The binder, a nanobody, covers a helix and the adjoining loop of a TfoX N-terminal domain-containing protein from Planctomycetota, along with residues nearer the protein's C-terminus. All structures and binding outcomes described here are computed predictions, and none has been measured experimentally.

The target sequence is: MSEATETQTLGRAELDQLAKPRYGSFTLPTGARIVFMSLRRSVLYAIDAGVFDSEGNQVEGRLRERPARILAACLCDSKGARLYRDDEWERVDNLPPDVFEPLWAAVRKHLGFDDKAADDEAADSAKN

The starting nanobody sequence is: QVQLQESGGGLVQAGGSLRLSCAAAGRTSSISLVGWFRQAPGKEREFVGTMRLRFGPTYYADSVKGRFIISRDNAKNTVYLQMNSLKPEDTAVYYCAASRGFPKNKDSYDYWGQGTQVTVSS

This is the structural model for those sequences.
């Protein structure tokens, strides 16, 4: 059995392909489908920039609003066009909990946020 | 349990640079944030900056933004504070702190180091 070690060094073209959106979907109990896309790093960082102020204190409400702000950035139609603008996150936040929570869980998994630290963020607010 | 150890403090002239280190040991997989705070004599401990260890931005106090840079080395389980263009008002004991979640303020961080002195002479 021969062992071959191969290291591929990615160039610009390969990195540009990695930057393209990856799509996922969530299916409601009715069978209807909601489509979403992967999040660019710059979009996530812009959403999270407002979580702490310049004195290191949490800005009231920002952790609670975070899922809706991320969903507004990710939800799209079957052609990849966004359903909501960034400033429409409140309309997403108006979804009923039995739609919002499972949708958010699917998107978290798709984005690679599927760890306990994200869930603990909301619970940790009661600690403070 | 998580133990934090600061190092790299010292005496430096105004305009100079210094890099502090915060080495973490113990059950570090639960840590979400590492921050830096400082306390000058007779003053309350104040925020310098905090870094999310996964995805997310680094946050800075207005007084240090553009001069101080927080970075990390995952292989060494270490967070750094690079302090450039130092001023006498940066003189303080610098503390690193870690949190398992998103703390509401400085009083909610879970773990603290013992501090390292930084003195900036004019």
């Amino acid at each position: 059995m021969s062992e071959a070690t191969e290291t591929q060094t990615l160039g610009r073209a390969e990195l540009d392909q990695l930057a393209k959106p990856r799509y996922g979907s969530f299916t409601l109990p009715t069978g209807a489908r909601i489509v979403f896309m992967s999040l660019r790093r710059s979009v996530l960082y812009a959403i999270d920039a407002g979580v702490f102020d310049s004195e290191g204190n949490q800005v009231e409400g920002r952790l609670r609003e975070r899922p809706a702000r991320i969903l507004a950035a990710c939800l799209c139609d079957s052609k990849g066009a966004r359903l909501y603008r960034d400033d429409e996150w409140e309309r997403v936040d108006n979804l009923p909990p039995d739609v919002f929570e499972p949708l958010w869980a699917a998107v978290r998994k798709h984005l690679g946020f599927d760890d306990k630290a994200a869930d603990d963020e909301a619970a940790d607010s009661a600690k403070n | 349990q998580v133990q934090l150890q600061e190092s790299g403090g010292g005496l430096v002239q105004a305009g100079g640079s210094l890099r502090l280190s915060c080495a973490a040991a113990g059950r570090t997989s639960s840590i979400s944030l590492v921050g830096w705070f400082r306390q000058a004599p007779g003053k309350e401990r104040e925020f310098v900056g905090t870094m999310r260890l996964r995805f997310g931005p680094t946050y800075y106090a207005d007084s240090v933004k553009g001069r101080f840079i927080i970075s990390r080395d995952n292989a060494k389980n270490t967070v750094y504070l690079q302090m450039n263009s130092l001023k006498p008002e940066d003189t303080a004991v610098y503390y690193c702190a870690a949190s398992r979640g998103f703390p509401k303020n400085k009083d909610s961080y879970d773990y603290w180091g013992q501090g390292t002195q930084v003195t900036v002479s004019s």

Residues are numbered sequentially along each chain, without an antibody numbering scheme. In the starting design, the binder's CDR2 loop lies along the target helix that carries Leu44, Tyr45, Asp48 and Ala49. CDR3 meets target Val51, Phe52 and Leu63 and hydrogen-bonds through its backbone to target Gln58. CDR1 also reaches target Phe52, while the binder's framework residue Phe47 rests on the target loop from Ser54 to Gly56. Each round mutates the best design so far and is judged against it.

Round 1 tests Asn105Lys in CDR3, which is predicted to weaken the interface. Both side chains only graze target Gly56 and Asn57, so the added charge finds no partner. Binder Lys106 gains a backbone hydrogen bond to target Asn57, while binder Tyr59 loses contact with target Ala49. These small changes do not clearly explain the result, and the starting design is retained.

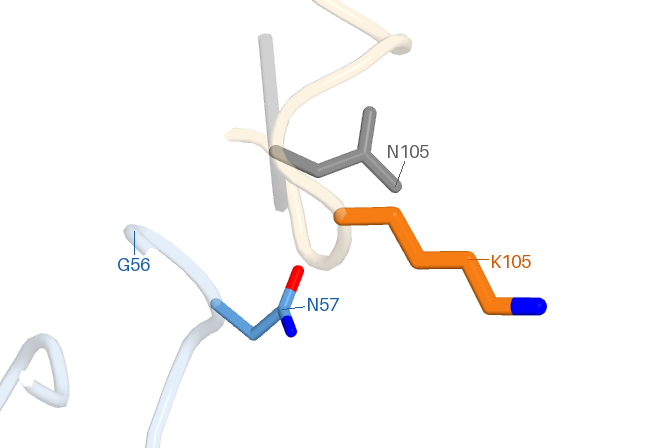
Asn105Lys beside target Gly56 and Asn57, with the old side chain in gray, the new one in orange and target residues in blue. The close-ups each come from a single predicted structure, whose polar contacts are dashed; a bond that most other predictions lack is treated as absent in the text.

In round 2, the computed outcome for Arg52Pro in CDR2 is a gain. The arginine forms salt bridges with target Asp48 and Glu121 but also sits near the positive charge of target Arg66. Proline makes no steady target contact, and binder Phe55 loses its packing against target Phe113. The bulky arginine may cost more here than its salt bridges repay, although the contacts do not establish this. Arg52Pro is carried forward.

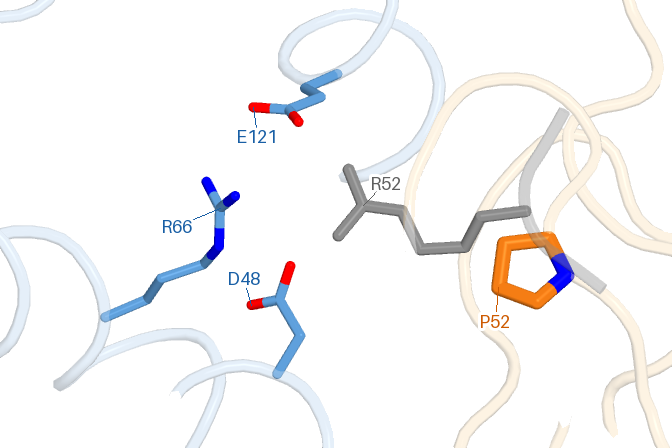
Arg52Pro with target Asp48, Arg66 and Glu121.

The round 3 sequence, containing Phe55Met and Tyr59Met in CDR2, is predicted to bind far more loosely. Beforehand, Phe55 lies against target Leu44 and Tyr45, while Tyr59 contacts target Ala49, Val51 and Phe52 and hydrogen-bonds to the backbone of target Asp48. The variant cannot be placed reliably on the target. Two flexible chains may fit the helix less well than two rings, but neither mutation can be blamed alone, and both are dropped.

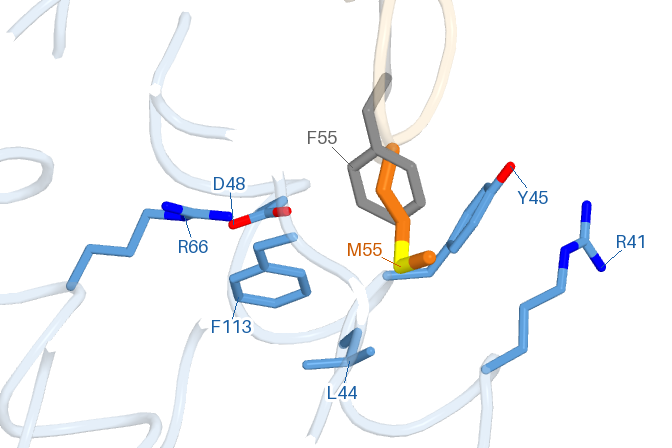
Phe55Met with target Arg41, Leu44, Tyr45, Asp48, Arg66 and Phe113.

Round 4 introduces Leu33Phe in CDR1, which greatly weakens the modelled interface. Leucine sits against target Phe52, whereas the variant has no dependable binding orientation from which to read contacts. The larger ring may be hard to accommodate among this design's other side chains. Leucine stays.

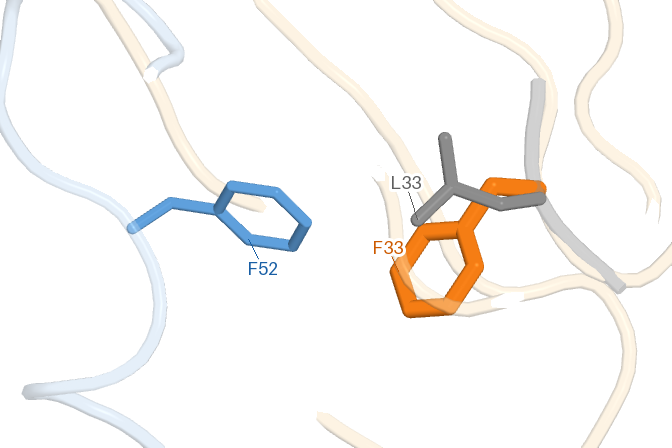
Leu33Phe, overlaid on the earlier design's pose, with target Phe52.

For Pro57Phe in CDR2, tested in round 5, the predicted outcome is a large loss. Proline rests on target Tyr45 and Asp48, and its replacement leaves the nanobody's position uncertain. Because proline restricts the backbone, it may hold this version of the loop in a shape that suits the helix. The mutation is discarded.

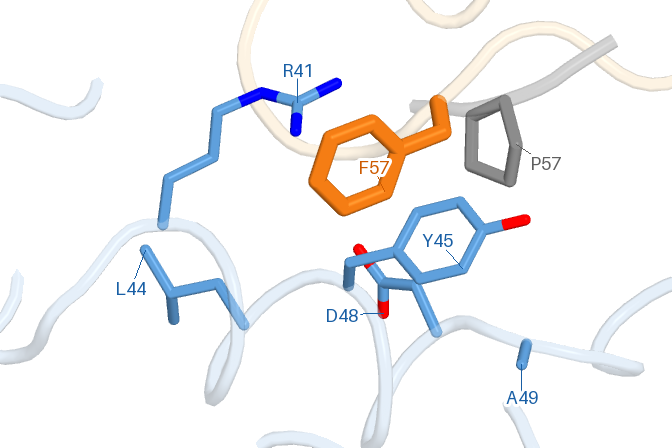
Pro57Phe with target Arg41, Leu44, Tyr45, Asp48 and Ala49.

Round 6 combines Pro57Phe with Phe102Trp in CDR3, and the sequence is expected to bind more loosely. The nanobody shifts, with Phe57 contacting target Tyr45 and Ala49 in place of Tyr45 and Asp48, and binder Phe55 leaving target Tyr45. Trp102 keeps the phenylalanine's contacts with target Val51, Phe52 and Leu63 and its backbone hydrogen bond to target Gln58. The loss is milder than with Pro57Phe alone, suggesting that tryptophan partly compensates, but the pair is not kept.

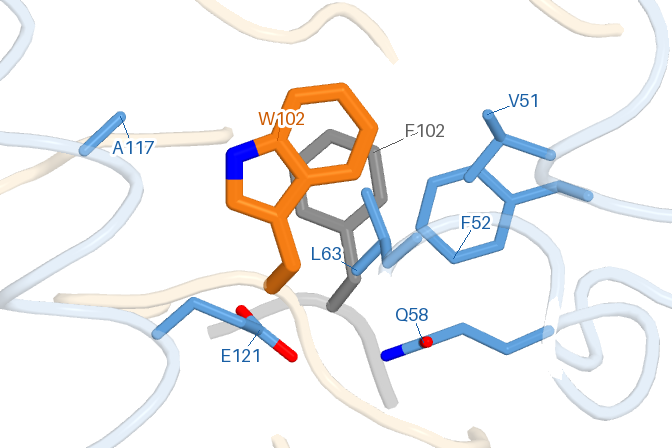
Phe102Trp with target Val51, Phe52, Gln58, Leu63, Ala117 and Glu121.

In round 7, Gly101Asn and Phe102Trp, neighbours in CDR3, weaken the predicted interface. Neither glycine nor asparagine at binder position 101 engages the target steadily, and Trp102 again reproduces the contacts of phenylalanine. The contacts therefore leave the loss unexplained, although replacing glycine could restrict the loop's conformation. The best design so far still carries only Arg52Pro.

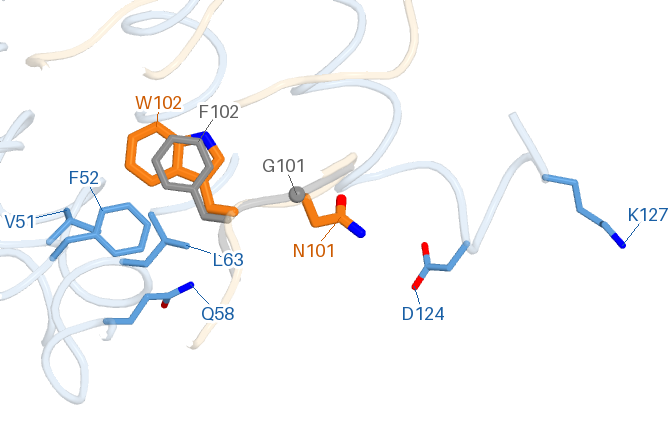
Gly101Asn and Phe102Trp with target Val51, Phe52, Gln58, Leu63, Asp124 and Lys127.

Round 8 tests Pro57Asn, and the computed result is a large loss. Asparagine replaces proline's packing against target Tyr45 and Asp48 with hydrogen bonds to their backbones. Binder Phe55 gains contact with target Phe113, and binder Tyr59 exchanges target Ala49 for contact with Gly50 and a hydrogen bond to the Val51 backbone. The new polar bonds apparently do not make up for proline's packing or rigidity, so proline remains.

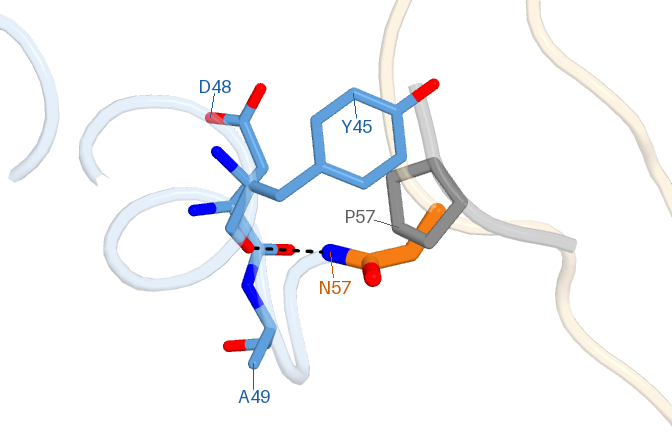
Pro57Asn with target Tyr45, Asp48 and Ala49.

The round 9 sequence, with Pro52Lys and Phe102Trp, is predicted to bind more tightly. Lys52, like proline, has no steady target partner, and Trp102 retains the contacts with target Val51, Phe52, Leu63 and Gln58. The nanobody shifts, so that binder Arg54 hydrogen-bonds to the backbone of target Gly112 and binder Phe55 draws back from target Leu44 and Tyr45. The larger indole ring may cover the hydrophobic patch better in this orientation, but neither mutation is tested alone. Both are carried forward.

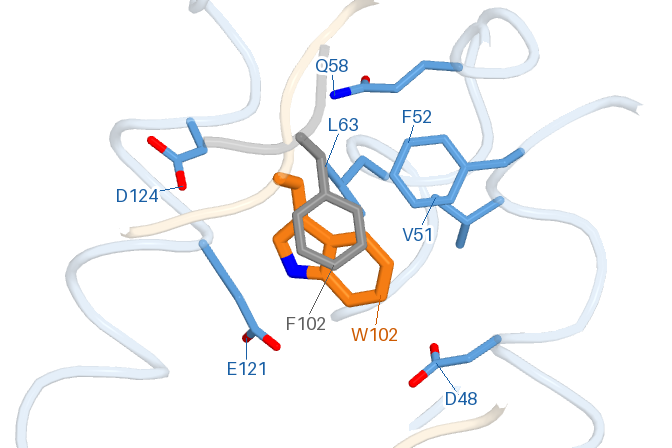
Phe102Trp with target Asp48, Val51, Phe52, Gln58, Leu63, Glu121 and Asp124.

Round 10 introduces Ser99Ala and Asp107Pro in CDR3, which together are predicted to weaken the interface severely. Ser99 has no steady target contact and Asp107 only brushes target Asn128, yet the variant finds no reliable placement. An indirect effect on loop shape is plausible, from either the lost hydroxyl or the constraint of proline. Neither mutation is kept.

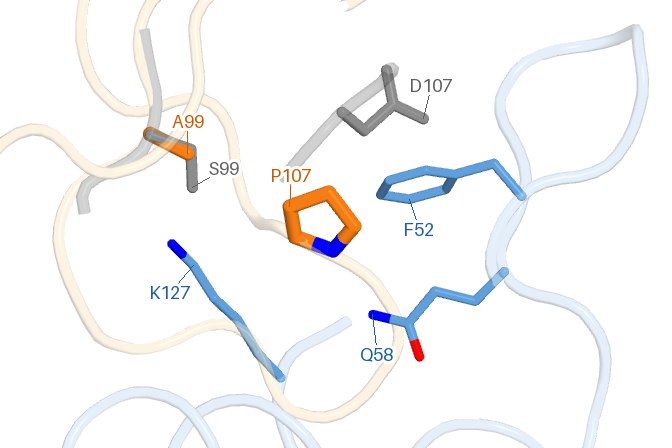
Ser99Ala and Asp107Pro, overlaid on the earlier design's pose, with target Phe52, Gln58 and Lys127.

In round 11, the modelled outcome for Pro57Phe with Gly101Asn is a loss. Phe57 extends proline's contacts to include target Arg41 and Leu44, while Asn101 lightly touches target Asp124 as well as Asp120. Binder Arg54 and Phe55 gain packing against target Phe113 and Leu44, respectively, but binder Gly56 loses its backbone hydrogen bond to target Tyr45. The wider contact brings no net benefit, and the pair is dropped.

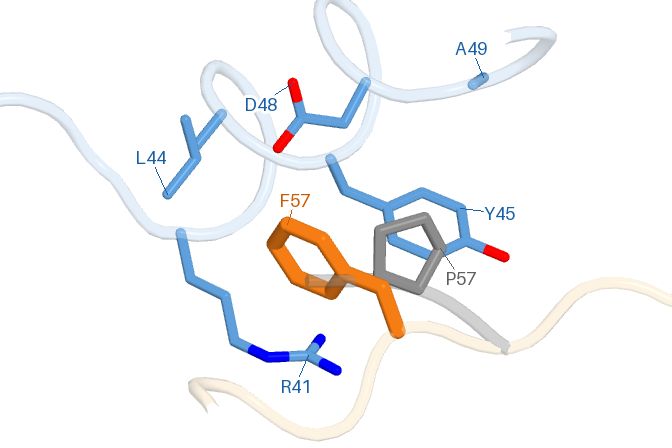
Pro57Phe with target Arg41, Leu44, Tyr45, Asp48 and Ala49.

The round 12 sequence, containing Leu33Phe and Pro57Phe, is expected to bind about as tightly as the best design so far. Phe33 takes over leucine's contact with target Phe52, and Phe57 again spans target Arg41, Leu44, Tyr45 and Asp48. Binder Thr58 replaces Gly56 in hydrogen-bonding to target Tyr45, while binder Phe47 and Thr50 lose contact with target Ser54 and Phe52, respectively. Each mutation alone is very damaging in rounds 4 and 5, so their tolerance here probably reflects the pairing or the presence of Lys52 and Trp102. The round 9 design is retained.

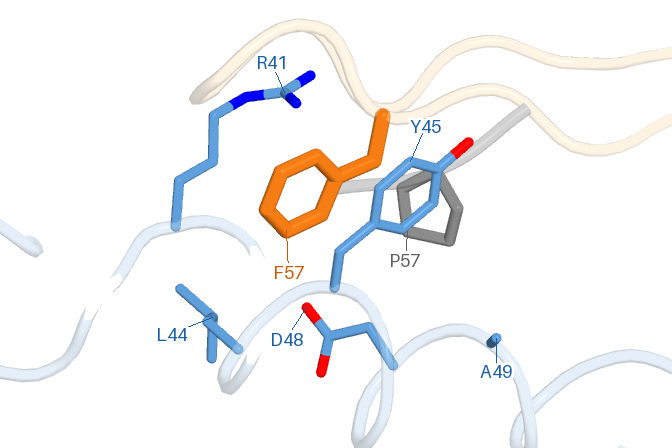
Pro57Phe beside target Arg41, Leu44, Tyr45, Asp48 and Ala49.

Round 13 pairs Tyr59Leu with Gly101Asn, and the computed interface weakens. Leucine preserves tyrosine's packing against target Ala49 and Phe52 but cannot form its hydrogen bond to the target Asp48 backbone. Asn101, like glycine, only skims target Asp120. Binder Pro57 gains target Ala49, and binder Thr50 loses target Phe52. Every variant containing Gly101Asn has fared worse, which casts suspicion on that mutation without isolating it. The pair is discarded.

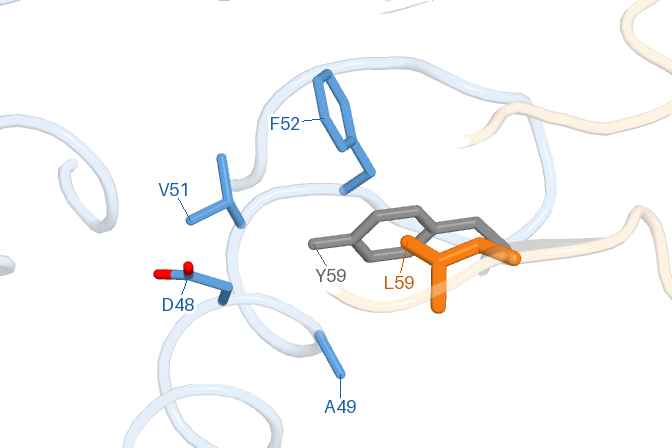
Tyr59Leu with target Asp48, Ala49, Val51 and Phe52.

For Leu33Thr and Phe55Ser in round 14, the predicted outcome is a large loss. Threonine gives up leucine's contact with target Phe52. Phe55 lies loosely among target Leu44, Tyr45, Leu111, Gly112 and Phe113, whereas serine only grazes target Arg41 and Tyr45. The nanobody shifts, and the hydrogen bonds from binder Arg54 and Gly56 disappear. Smaller, polar side chains probably leave hydrophobic surface uncovered at one or both sites, and neither is adopted.

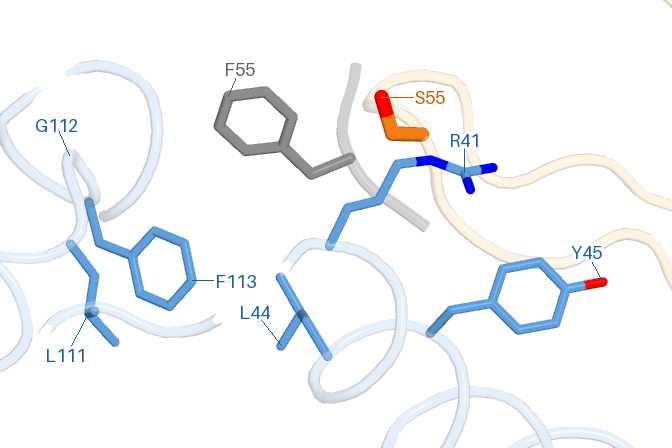
Phe55Ser with target Arg41, Leu44, Tyr45, Leu111, Gly112 and Phe113.

The round 15 sequence carries Pro57Ala in CDR2 and Ser108Ala in CDR3 and is predicted to bind much more loosely. Ala57 keeps contact with target Tyr45 but loses Asp48, and Ala108 gives up serine's faint contact with target Lys127 and Asn128. Binder Arg54 and Phe55 gain contacts, but binder Pro103 comes away from target Phe52. The result is consistent with a packing or shaping role for Pro57, although Ser108Ala may contribute. Both mutations are dropped.

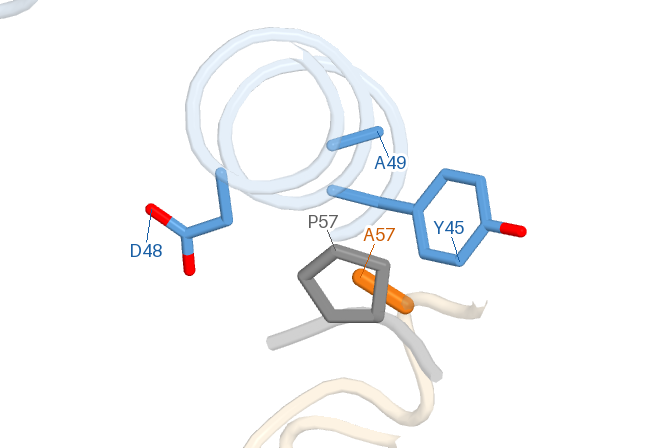
Pro57Ala with target Tyr45, Asp48 and Ala49.

In round 16, Leu33Phe and Tyr59Leu together strengthen the predicted interface. Both positions still contact target Phe52, and Leu59 keeps target Ala49 while forfeiting the hydrogen bond to target Asp48. Binder Pro57 and Trp102 gain packing against target Ala49 and Arg66, respectively. Binder Thr50 leaves target Phe52, and binder Arg54 loses its bond to target Gly112. One side chain grows as the other shrinks around the same target ring, so complementary packing is a plausible explanation. Both mutations are carried forward.

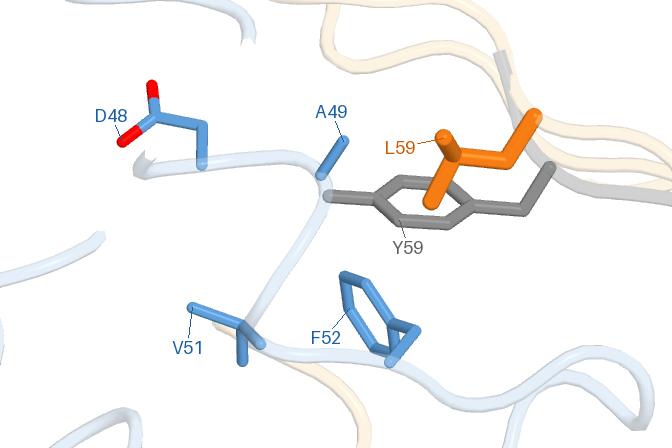
Tyr59Leu beside target Asp48, Ala49, Val51 and Phe52.

Round 17 applies Pro57Phe to this new background, and predicted binding is essentially unchanged. Phenylalanine adds target Phe52 to proline's contacts with target Tyr45, Asp48 and Ala49. Binder Lys52 forms a salt bridge with target Asp48, and binder Phe55 reaches target Leu44. In exchange, binder Gly56 loses its hydrogen bond to target Tyr45, and binder Leu59 loses target Ala49. The changes appear to cancel, and proline is retained.

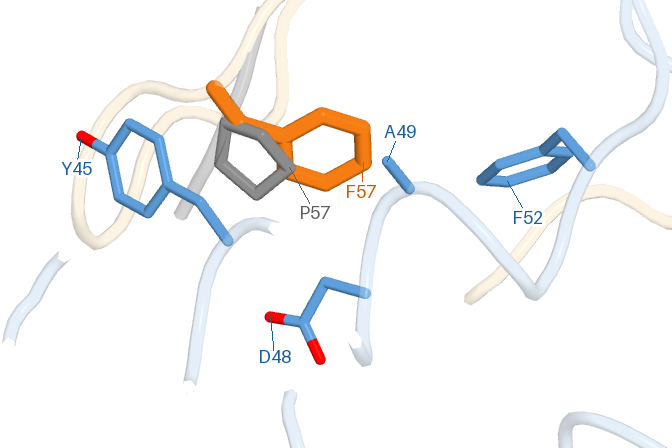
Pro57Phe with target Tyr45, Asp48, Ala49 and Phe52.

The best design overall comes from round 16 and differs from the start by Leu33Phe, Arg52Lys, Tyr59Leu and Phe102Trp. Its predicted binding is far better than that of the starting design, and its interface is modelled with confidence.

Its sequence is: QVQLQESGGGLVQAGGSLRLSCAAAGRTSSISFVGWFRQAPGKEREFVGTMKLRFGPTLYADSVKGRFIISRDNAKNTVYLQMNSLKPEDTAVYYCAASRGWPKNKDSYDYWGQGTQVTVSS

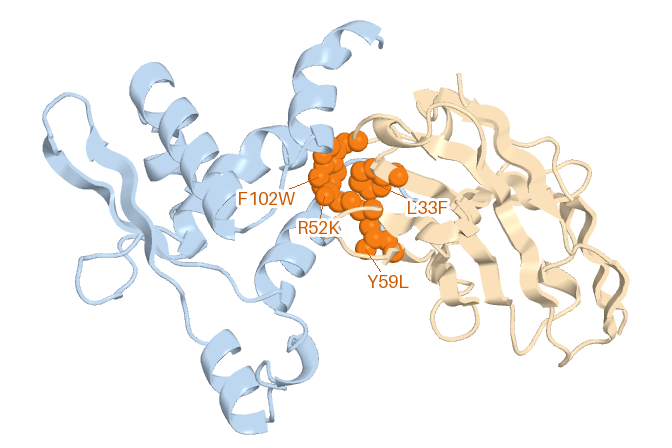
The whole final complex, with the target in pale blue, the binder in pale orange and the side chains that differ from the start as orange spheres.

The predictions favor a binder that surrounds target Phe52 with well-matched hydrophobic side chains, here Phe33, Leu59, Trp102 and Pro103. Trp102 also covers target Asp48, Val51, Leu63 and Arg66, while the backbone of binder residues 102 to 104 hydrogen-bonds to target Gln58. Along the helix, the favored arrangement has binder Pro57 against target Tyr45, Asp48 and Ala49, with binder Gly56 bonded to that tyrosine. Phenylalanine at binder position 57 breaks even only in designs that also carry Phe33, Lys52 and Trp102. At the edges, binder Phe55 meets target Phe113, binder Phe47 covers the target loop, and binder Asp110 forms a salt bridge with target Lys127. Binder position 52 needs no salt bridge, and proline there is preferred to the original arginine.

The predictions disfavor asparagine at binder position 57, despite its added hydrogen bonds. On the less direct evidence of paired mutations, they also disfavor alanine there, small polar residues at 33 and 55, methionines at 55 and 59, asparagine in place of Gly101, and Ser99Ala with Asp107Pro. Larger aromatic residues are favored only in particular combinations, Phe33 with Leu59 and Trp102 with Lys52, so side chains around target Phe52 are best evaluated together.